# A nanobody against a putative Se/S carrier protein

The target is a putative Se/S carrier protein-like domain-containing protein from Eubacteriales, possibly just one domain of it: MKNYYILFANYTEGLLLHDLLKANGHKARISPTPRTIQGSVPCGMSLLVKEEDIEGVKACIEENKAVYHDIVETECLIKSDRNKFC

The starting nanobody is: QVQLVESGGGLVQAGGSLRLSCAASGYTDSINEMGWFRQAPGKEREGVAAMVLFIGYPLYADSVKGRFTISRDKGKNTVYLQMDSLKPEDTATYYCAALLDFNYDFEYDQWGQGTQVTVSS

This is the structural model for those sequences.
Amino acid sequence: MKNYYILFANYTEGLLLHDLLKANGHKARISPTPRTIQGSVPCGMSLLVKEEDIEGVKACIEENKAVYHDIVETECLIKSDRNKFC
Amino acid sequence: QVQLVESGGGLVQAGGSLRLSCAASGYTDSINEMGWFRQAPGKEREGVAAMVLFIGYPLYADSVKGRFTISRDKGKNTVYLQMDSLKPEDTATYYCAALLDFNYDFEYDQWGQGTQVTVSS
Repeated sequence: MKNYYILFANYTEGLLLHDLLKANGHKARISPTPRTIQGSVPCGMSLLVKEEDIEGVKACIEENKAVYHDIVETECLIKSDRNKFC
Repeated sequence: QVQLVESGGGLVQAGGSLRLSCAASGYTDSINEMGWFRQAPGKEREGVAAMVLFIGYPLYADSVKGRFTISRDKGKNTVYLQMDSLKPEDTATYYCAALLDFNYDFEYDQWGQGTQVTVSS
């Protein structure tokens, strides 16, 4: 199962997109950005989106010209030892 | 495992105020959000307010905006719900709940036992 992290330059962009997605019935969770994918992005806030929801989210972003930095695909949710990297 | 303990419920007249508290214990480092849900008899449980802990960001249901305020203690996993201008329709069992950072389904899966809030007319 794949998960998607939407990355942002700042918290304002992240919160605006979160509110937009919620208003349009799309599921996205405010999540700390995993260190392994944050790279040089200055903001440690991301939106976590499940595979089944990502196409609707992308469509909503495009239709509304919402601002974000990047969308990163991961093979699984990064969790404790019991849920190692798939 | 996370344990959630609510307090502060009671009986109050319309227009009055109550403050609910929820203290989390156990493996609290894994908590992403803490919040409040309520359920009145014959109704579905509904979200009231939540706090995204790592950024201190509050979320509110439209029905309580401007009347309820969620807050937290600094350095502790305790959240509060200040309920002002209470109405009889706010009468419900209020549950503290937590969303863990590894919860794949994005569902609150840690629940308190609930505290009764009754608002008399």

The site centers on the target's strand from Arg29 to Pro32, with the helix carrying Leu15 and the strand carrying Leu48 and Lys50 nearby. The binder's CDR2 lies against Ile30 and Leu15, while CDR3 covers Arg29 and Lys50. Numbering is sequential along each chain and follows no antibody scheme. All structures and binding effects here are computed, and none has been measured.

## CDR2 and the surface around Ile30

From what the model says, changing the binder's isoleucine 55 to valine likely diminishes binding. Ile55 packs against the target's Tyr11, and valine, one carbon shorter, may not reach as well. The variant has no reliable pose to check this against.

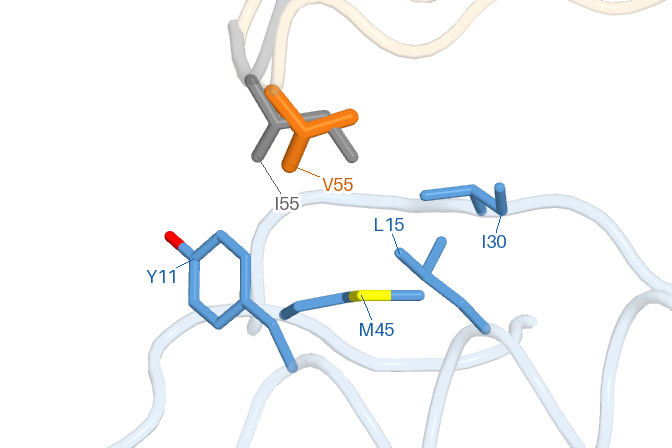
Isoleucine 55 to valine near the target's Tyr11 and Ile30, with the old side chain gray, the new one orange and target residues blue. In every panel, a dashed line is a polar contact in that particular model; the discussion ignores those that don't recur across predictions.

With the starting design as the baseline, isoleucine 55 to arginine plus tyrosine 57 to serine sharply lowers predicted affinity. The original pair touches the target's Tyr11, Leu15 and Ile30. A charge and a small hydroxyl plausibly suit that greasy surface poorly, but the pose is uncertain and neither can be singled out.

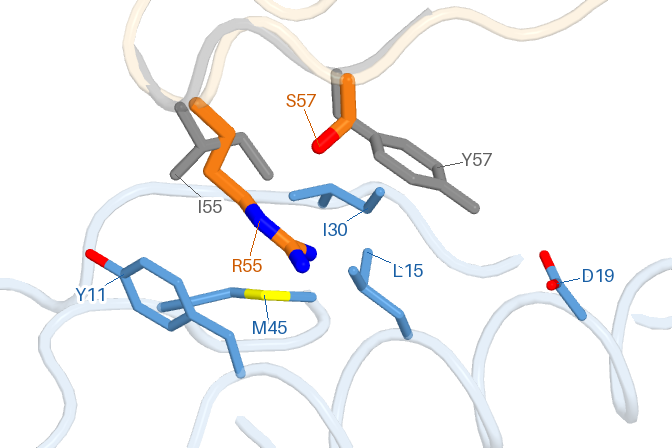
Isoleucine 55 to arginine and tyrosine 57 to serine, laid onto the earlier pose near the target's Tyr11, Leu15 and Ile30.

As a result of phenylalanine 54 to threonine and leucine 99 to tyrosine, computed affinity falls steeply. Phe54 spans the target's Ile30, Ser31, Pro32 and Met45, more than threonine could likely cover, while Leu99 rests on Arg29. The model cannot place this variant confidently, and either substitution could be responsible.

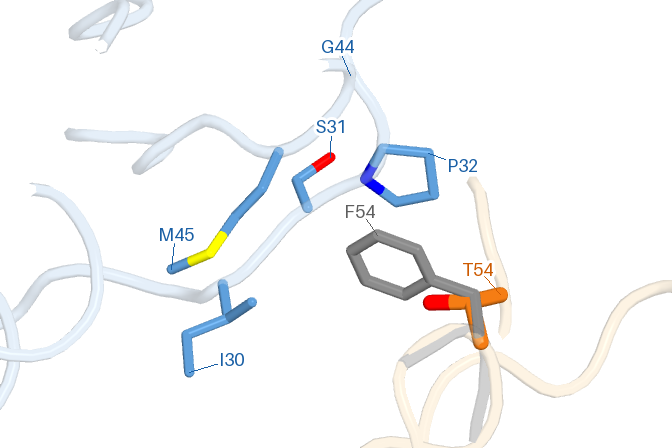
Phenylalanine 54 to threonine, laid onto the earlier pose beside the target's Ile30, Pro32 and Met45.

## CDR3 along Arg29 and Lys50

If phenylalanine 106 goes to tyrosine, predicted affinity increases. The ring keeps the target's Ala28, Arg29 and Lys50, gives up Leu48, and picks up Lys27 and Asp53. Hydrogen bonds form to Asp53 and the Lys50 backbone, suggesting that the added hydroxyl finds ready partners. The binder's Asp105 also gains a backbone hydrogen bond to Arg29, and Tyr106 is carried forward.

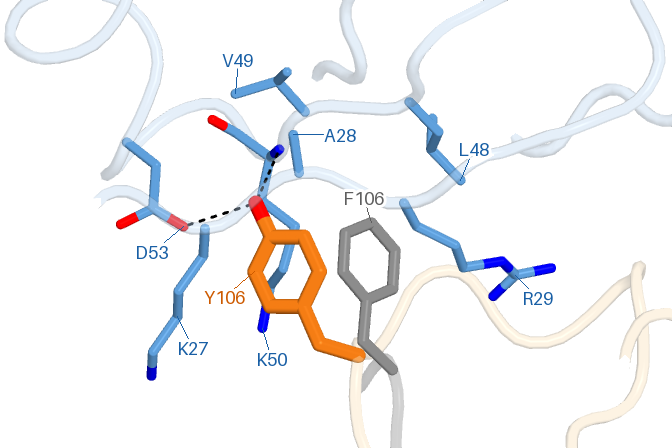
Phenylalanine 106 to tyrosine among the target's Ala28, Arg29, Lys50 and Asp53.

The model suggests that aspartate 105 to glutamate has little effect on binding. Both acids form a salt bridge with the target's Lys50 and a backbone hydrogen bond to Arg29, so the flexible lysine apparently accommodates either length. Asp105 stays.

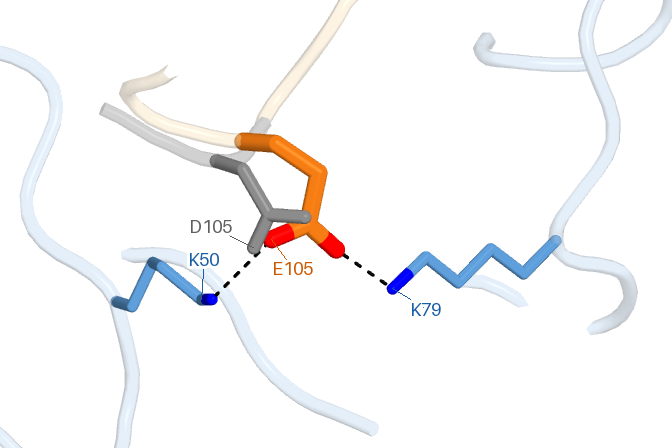
Aspartate 105 to glutamate beside the target's Lys50.

Against the best design so far, leucine 99 to glutamine raises predicted affinity. Both side chains pack on the target's Arg29, and the binder's Asn103 actually loses a backbone hydrogen bond to it, so the contacts do not explain the gain. An amide may simply be more comfortable beside a charged group. Gln99 is kept.

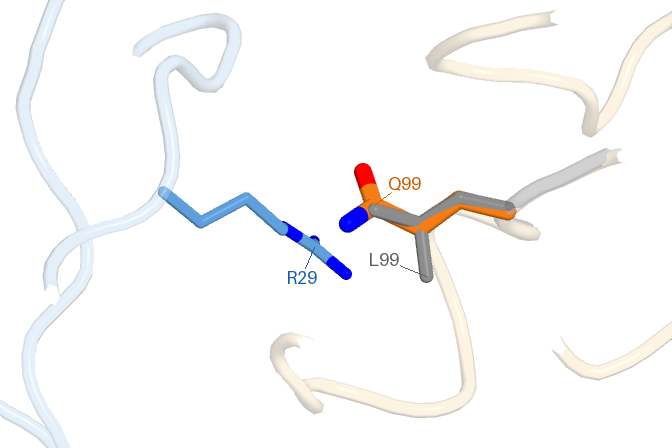
Leucine 99 to glutamine beside the target's Arg29.

## CDR1 and CDR2 against the central strand

With valine 52 changed to isoleucine, expected affinity drops sharply. Val52 sits against the target's Ile30, and the variant has no dependable pose. There may be no room for an extra carbon.

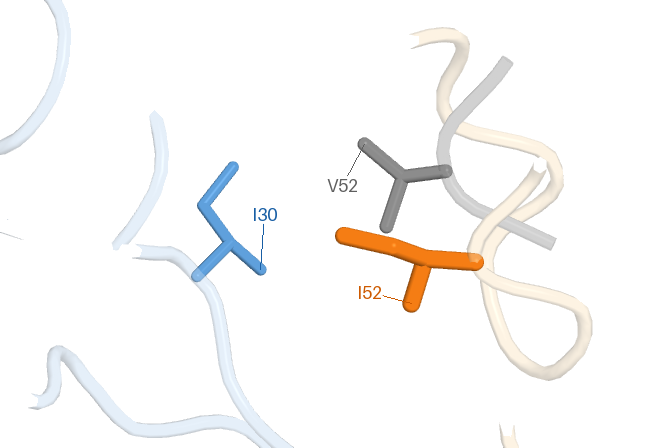
Valine 52 to isoleucine next to the target's Ile30.

Asparagine 32 to tryptophan together with aspartate 101 to methionine will probably cost a great deal of affinity. Asn32, in CDR1, hydrogen bonds to the backbone of the target's Ile30, and Asp101 makes a backbone hydrogen bond to Arg29. Both bonds disappear as the binder shifts, leaving tryptophan on Ser31, Pro32 and Met45 and methionine just grazing Pro32.

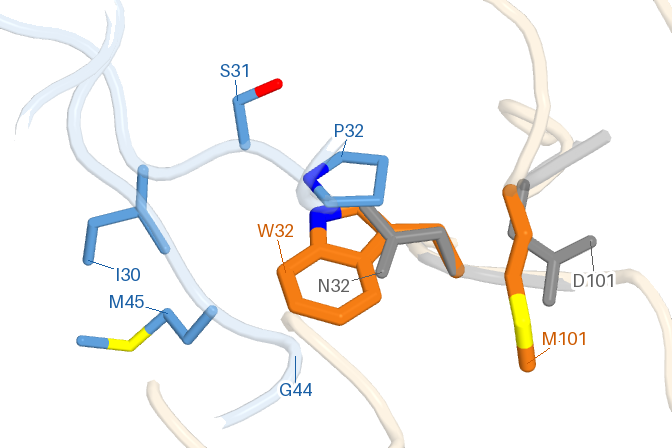
Asparagine 32 to tryptophan and aspartate 101 to methionine near the target's Ser31, Pro32 and Met45, with the old binder laid onto the new pose.

According to the model, asparagine 32 to leucine likely weakens binding. Leucine packs on the target's Pro32 but cannot replace the amide's bond to Ile30, and the backbone bond from the binder's Asp101 to Arg29 goes too. Similar size is apparently not enough.

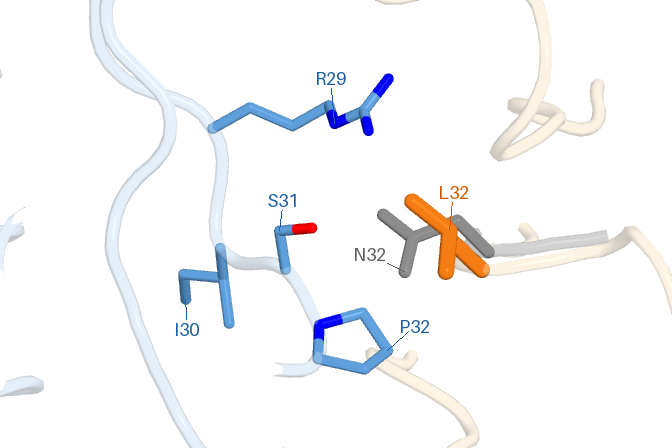
Asparagine 32 to leucine along the target's strand from Arg29 to Pro32.

Relative to the best design so far, isoleucine 55 to proline greatly lowers predicted affinity. Isoleucine rests on the target's Tyr11, whereas the proline variant cannot be placed with confidence. Proline has less reach and may also distort the loop.

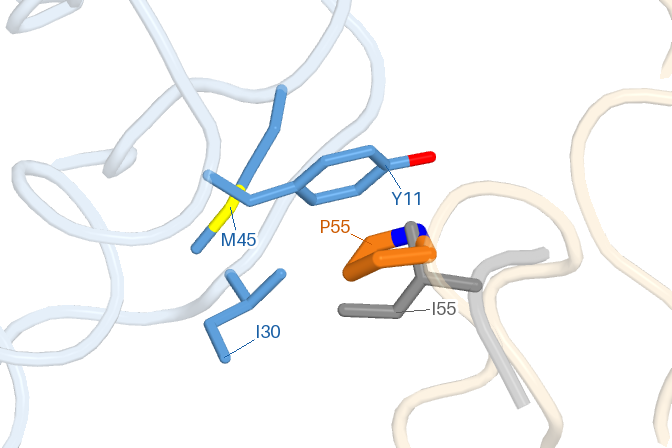
Isoleucine 55 to proline near the target's Tyr11, Ile30 and Met45.

As a result of tyrosine 57 to isoleucine, modelled affinity decreases steeply. Tyrosine lies on the target's Leu15, and no trustworthy pose emerges without it. Since isoleucine is amply hydrophobic, the flat ring may be what matters.

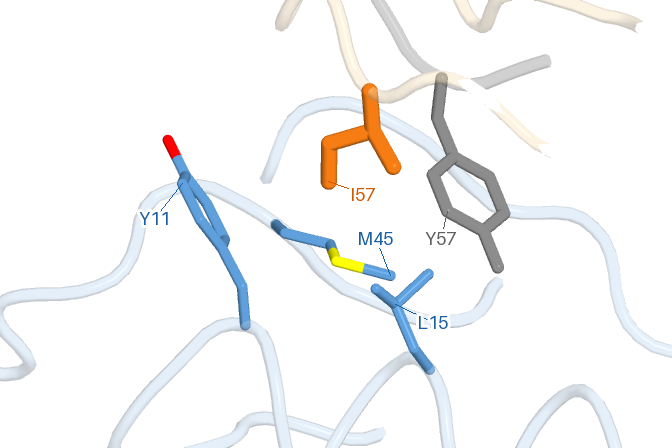
Tyrosine 57 to isoleucine near the target's Tyr11 and Leu15.

## The target's C-terminal tail and Pro32

If tyrosine 104 becomes phenylalanine, affinity will probably stay put. In the best design so far, Tyr104 touches the target's Leu48, Lys84 and Cys86 and hydrogen bonds to the Cys86 backbone. Phenylalanine keeps only Leu48, which suggests the tail contacts add little. Tyr104 is retained.

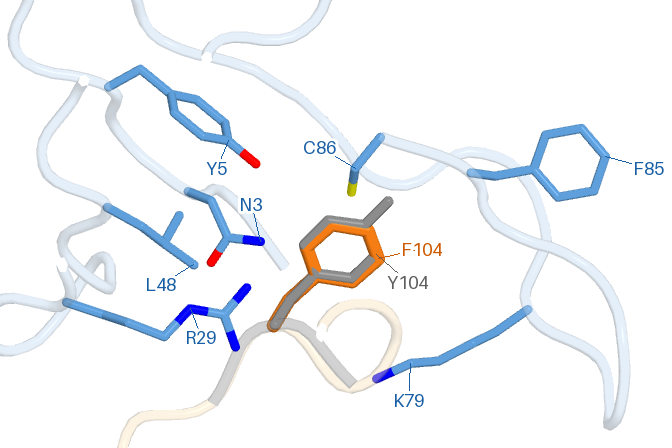
Tyrosine 104 to phenylalanine near the target's Leu48, Phe85 and Cys86.

From what the model says, asparagine 32 to phenylalanine likely diminishes binding. In an altered pose, the ring packs on the target's Ile30, Ser31 and Pro32. As with leucine and tryptophan, packing does not seem to repay the lost hydrogen bond to Ile30.

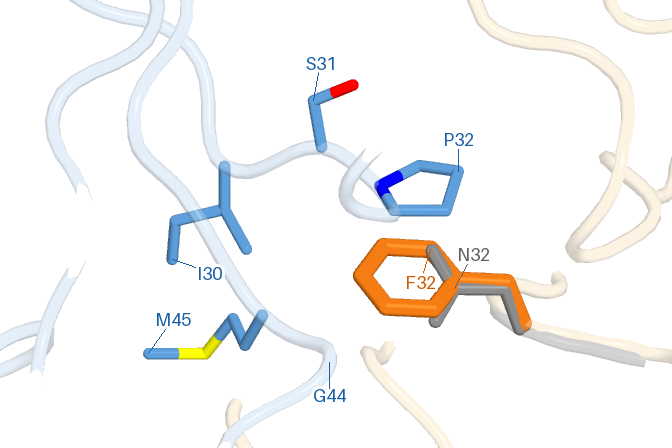
Asparagine 32 to phenylalanine by the target's Ile30, Ser31 and Pro32, with the old binder laid onto the new pose.

Compared with the best design so far, phenylalanine 102 to tyrosine leaves predicted affinity about level. Phe102 touches the target's Arg82, while tyrosine finds no consistent partner, so this contact looks dispensable. Phe102 stays.

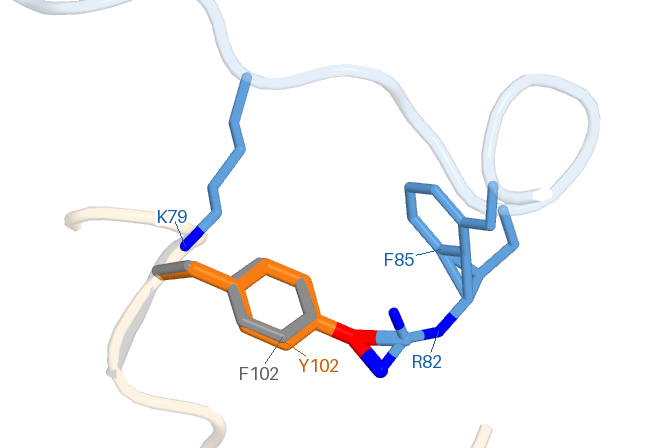
Phenylalanine 102 to tyrosine near the target's Arg82 and Phe85.

With tyrosine 57 to histidine and aspartate 101 to leucine, computed affinity rises greatly. Histidine keeps a flat ring on the target's Leu15, and leucine keeps the backbone bond to Arg29 while adding packing on Pro32. The binder's Asn103 gains a hydrogen bond to Arg29, and Asp105 now packs on Lys50. The new nonpolar contact is a plausible contributor, but neither substitution is tested alone. Both are carried forward.

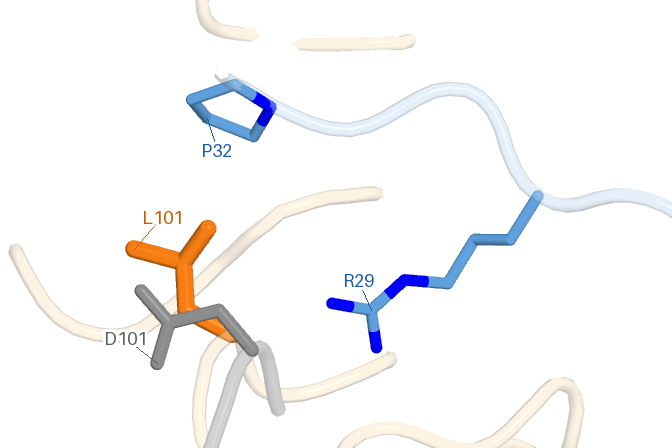
Aspartate 101 to leucine beside the target's Arg29 and Pro32.

## The CDR3 network around Arg29

Should glutamine 99 become aspartate and tyrosine 106 become arginine, affinity will probably fall a long way. Asp99 adds a salt bridge to its packing on the target's Arg29. Arg106, however, keeps none of tyrosine's packing or bonds to Lys50 and Asp53, making only a backbone bond to Arg29. The binder's Leu101, Asn103 and Asp105 all lose their hydrogen bonds to Arg29, and one salt bridge seems poor compensation.

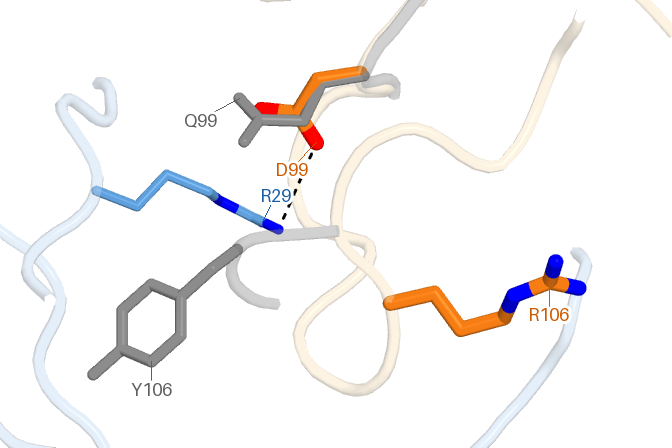
Glutamine 99 to aspartate and tyrosine 106 to arginine around the target's Arg29, with the old binder laid onto the new pose.

The model indicates that phenylalanine 102 to tyrosine with tyrosine 106 to phenylalanine likely reduces binding. Residue 102 moves from brushing the target's Lys84 to packing on Phe85. Phe106 loses the hydrogen bonds to Lys50 and Asp53, and the binder's Asn103 and Asp105 lose theirs to Arg29. Tyr102 alone was neutral earlier, so the missing hydroxyl at 106 is the likelier cause.

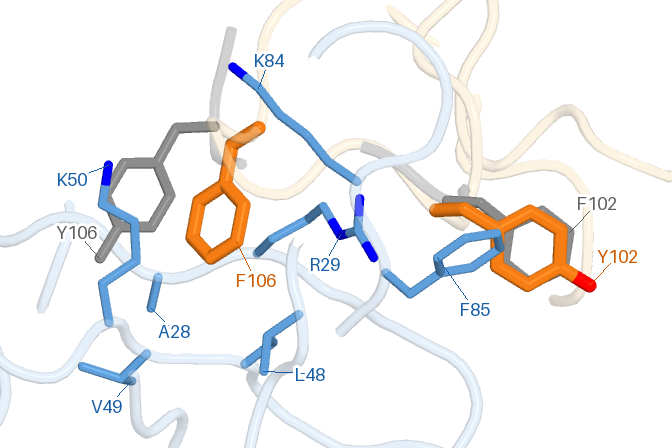
Phenylalanine 102 to tyrosine and tyrosine 106 to phenylalanine near the target's Arg29, Lys50 and Phe85.

Taking the best design so far as the baseline, glutamine 99 to isoleucine sharply lowers predicted affinity. Isoleucine still packs on the target's Arg29, but the binder's Leu100 loses its backbone bond to that arginine, Tyr106 loses contact with it, and Asn103 trades its hydrogen bond for a backbone one. A branched, nonpolar side chain here may unsettle the loop.

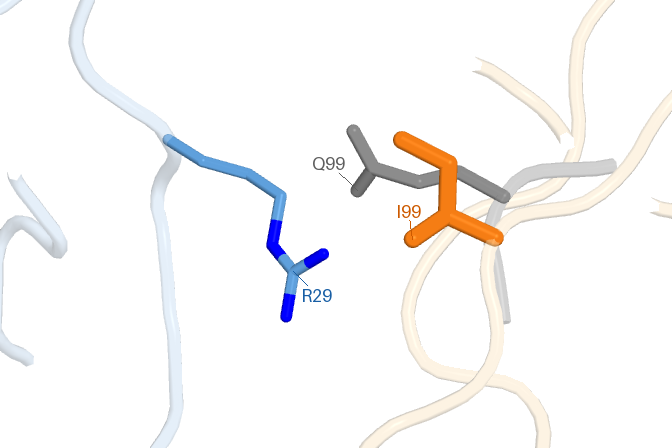
Glutamine 99 to isoleucine against the target's Arg29.

## What this target wants from a binder

The best design overall carries His57, Gln99, Leu101 and Tyr106. Its modelled interface is confident, and it is predicted to bind far better than the start. Its sequence is: QVQLVESGGGLVQAGGSLRLSCAASGYTDSINEMGWFRQAPGKEREGVAAMVLFIGHPLYADSVKGRFTISRDKGKNTVYLQMDSLKPEDTATYYCAAQLLFNYDYEYDQWGQGTQVTVSS

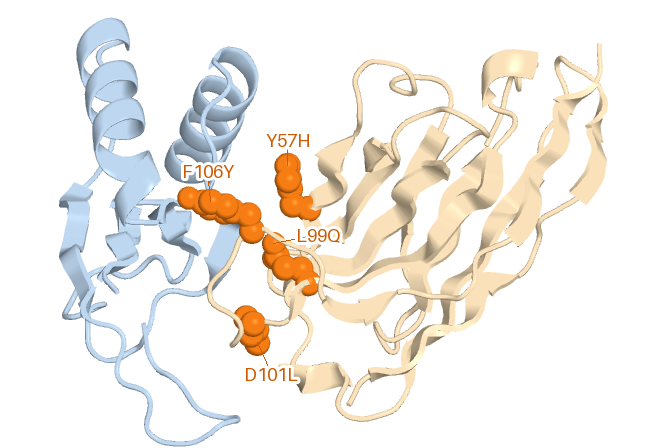
The final complex, with the target pale blue, the binder pale orange and the side chains that differ from the start as orange spheres.

The predictions favor a CDR3 that surrounds the target's Arg29, with hydrogen bonds from binder residues 100, 101, 103 and 105 and a glutamine at 99. They favor tyrosine at 106, bonded to Lys50 and Asp53, and accept either acid at 105. Leucine at 101, against Pro32, does well in combination with histidine at 57.

In CDR1 and CDR2, they favor Asn32 bonded to the target's Ile30 backbone, a snug Val52, Ile55 left in place and a flat ring at 57 on Leu15. Phe54 packs broadly, though it is never varied alone. Positions 102 and 104, by the target's tail, tolerate phenylalanine or tyrosine. The changes to avoid are hydrophobic replacements for Asn32, isoleucine at 52, 57 or 99, shorter side chains at 55, and loss of the hydroxyl at 106.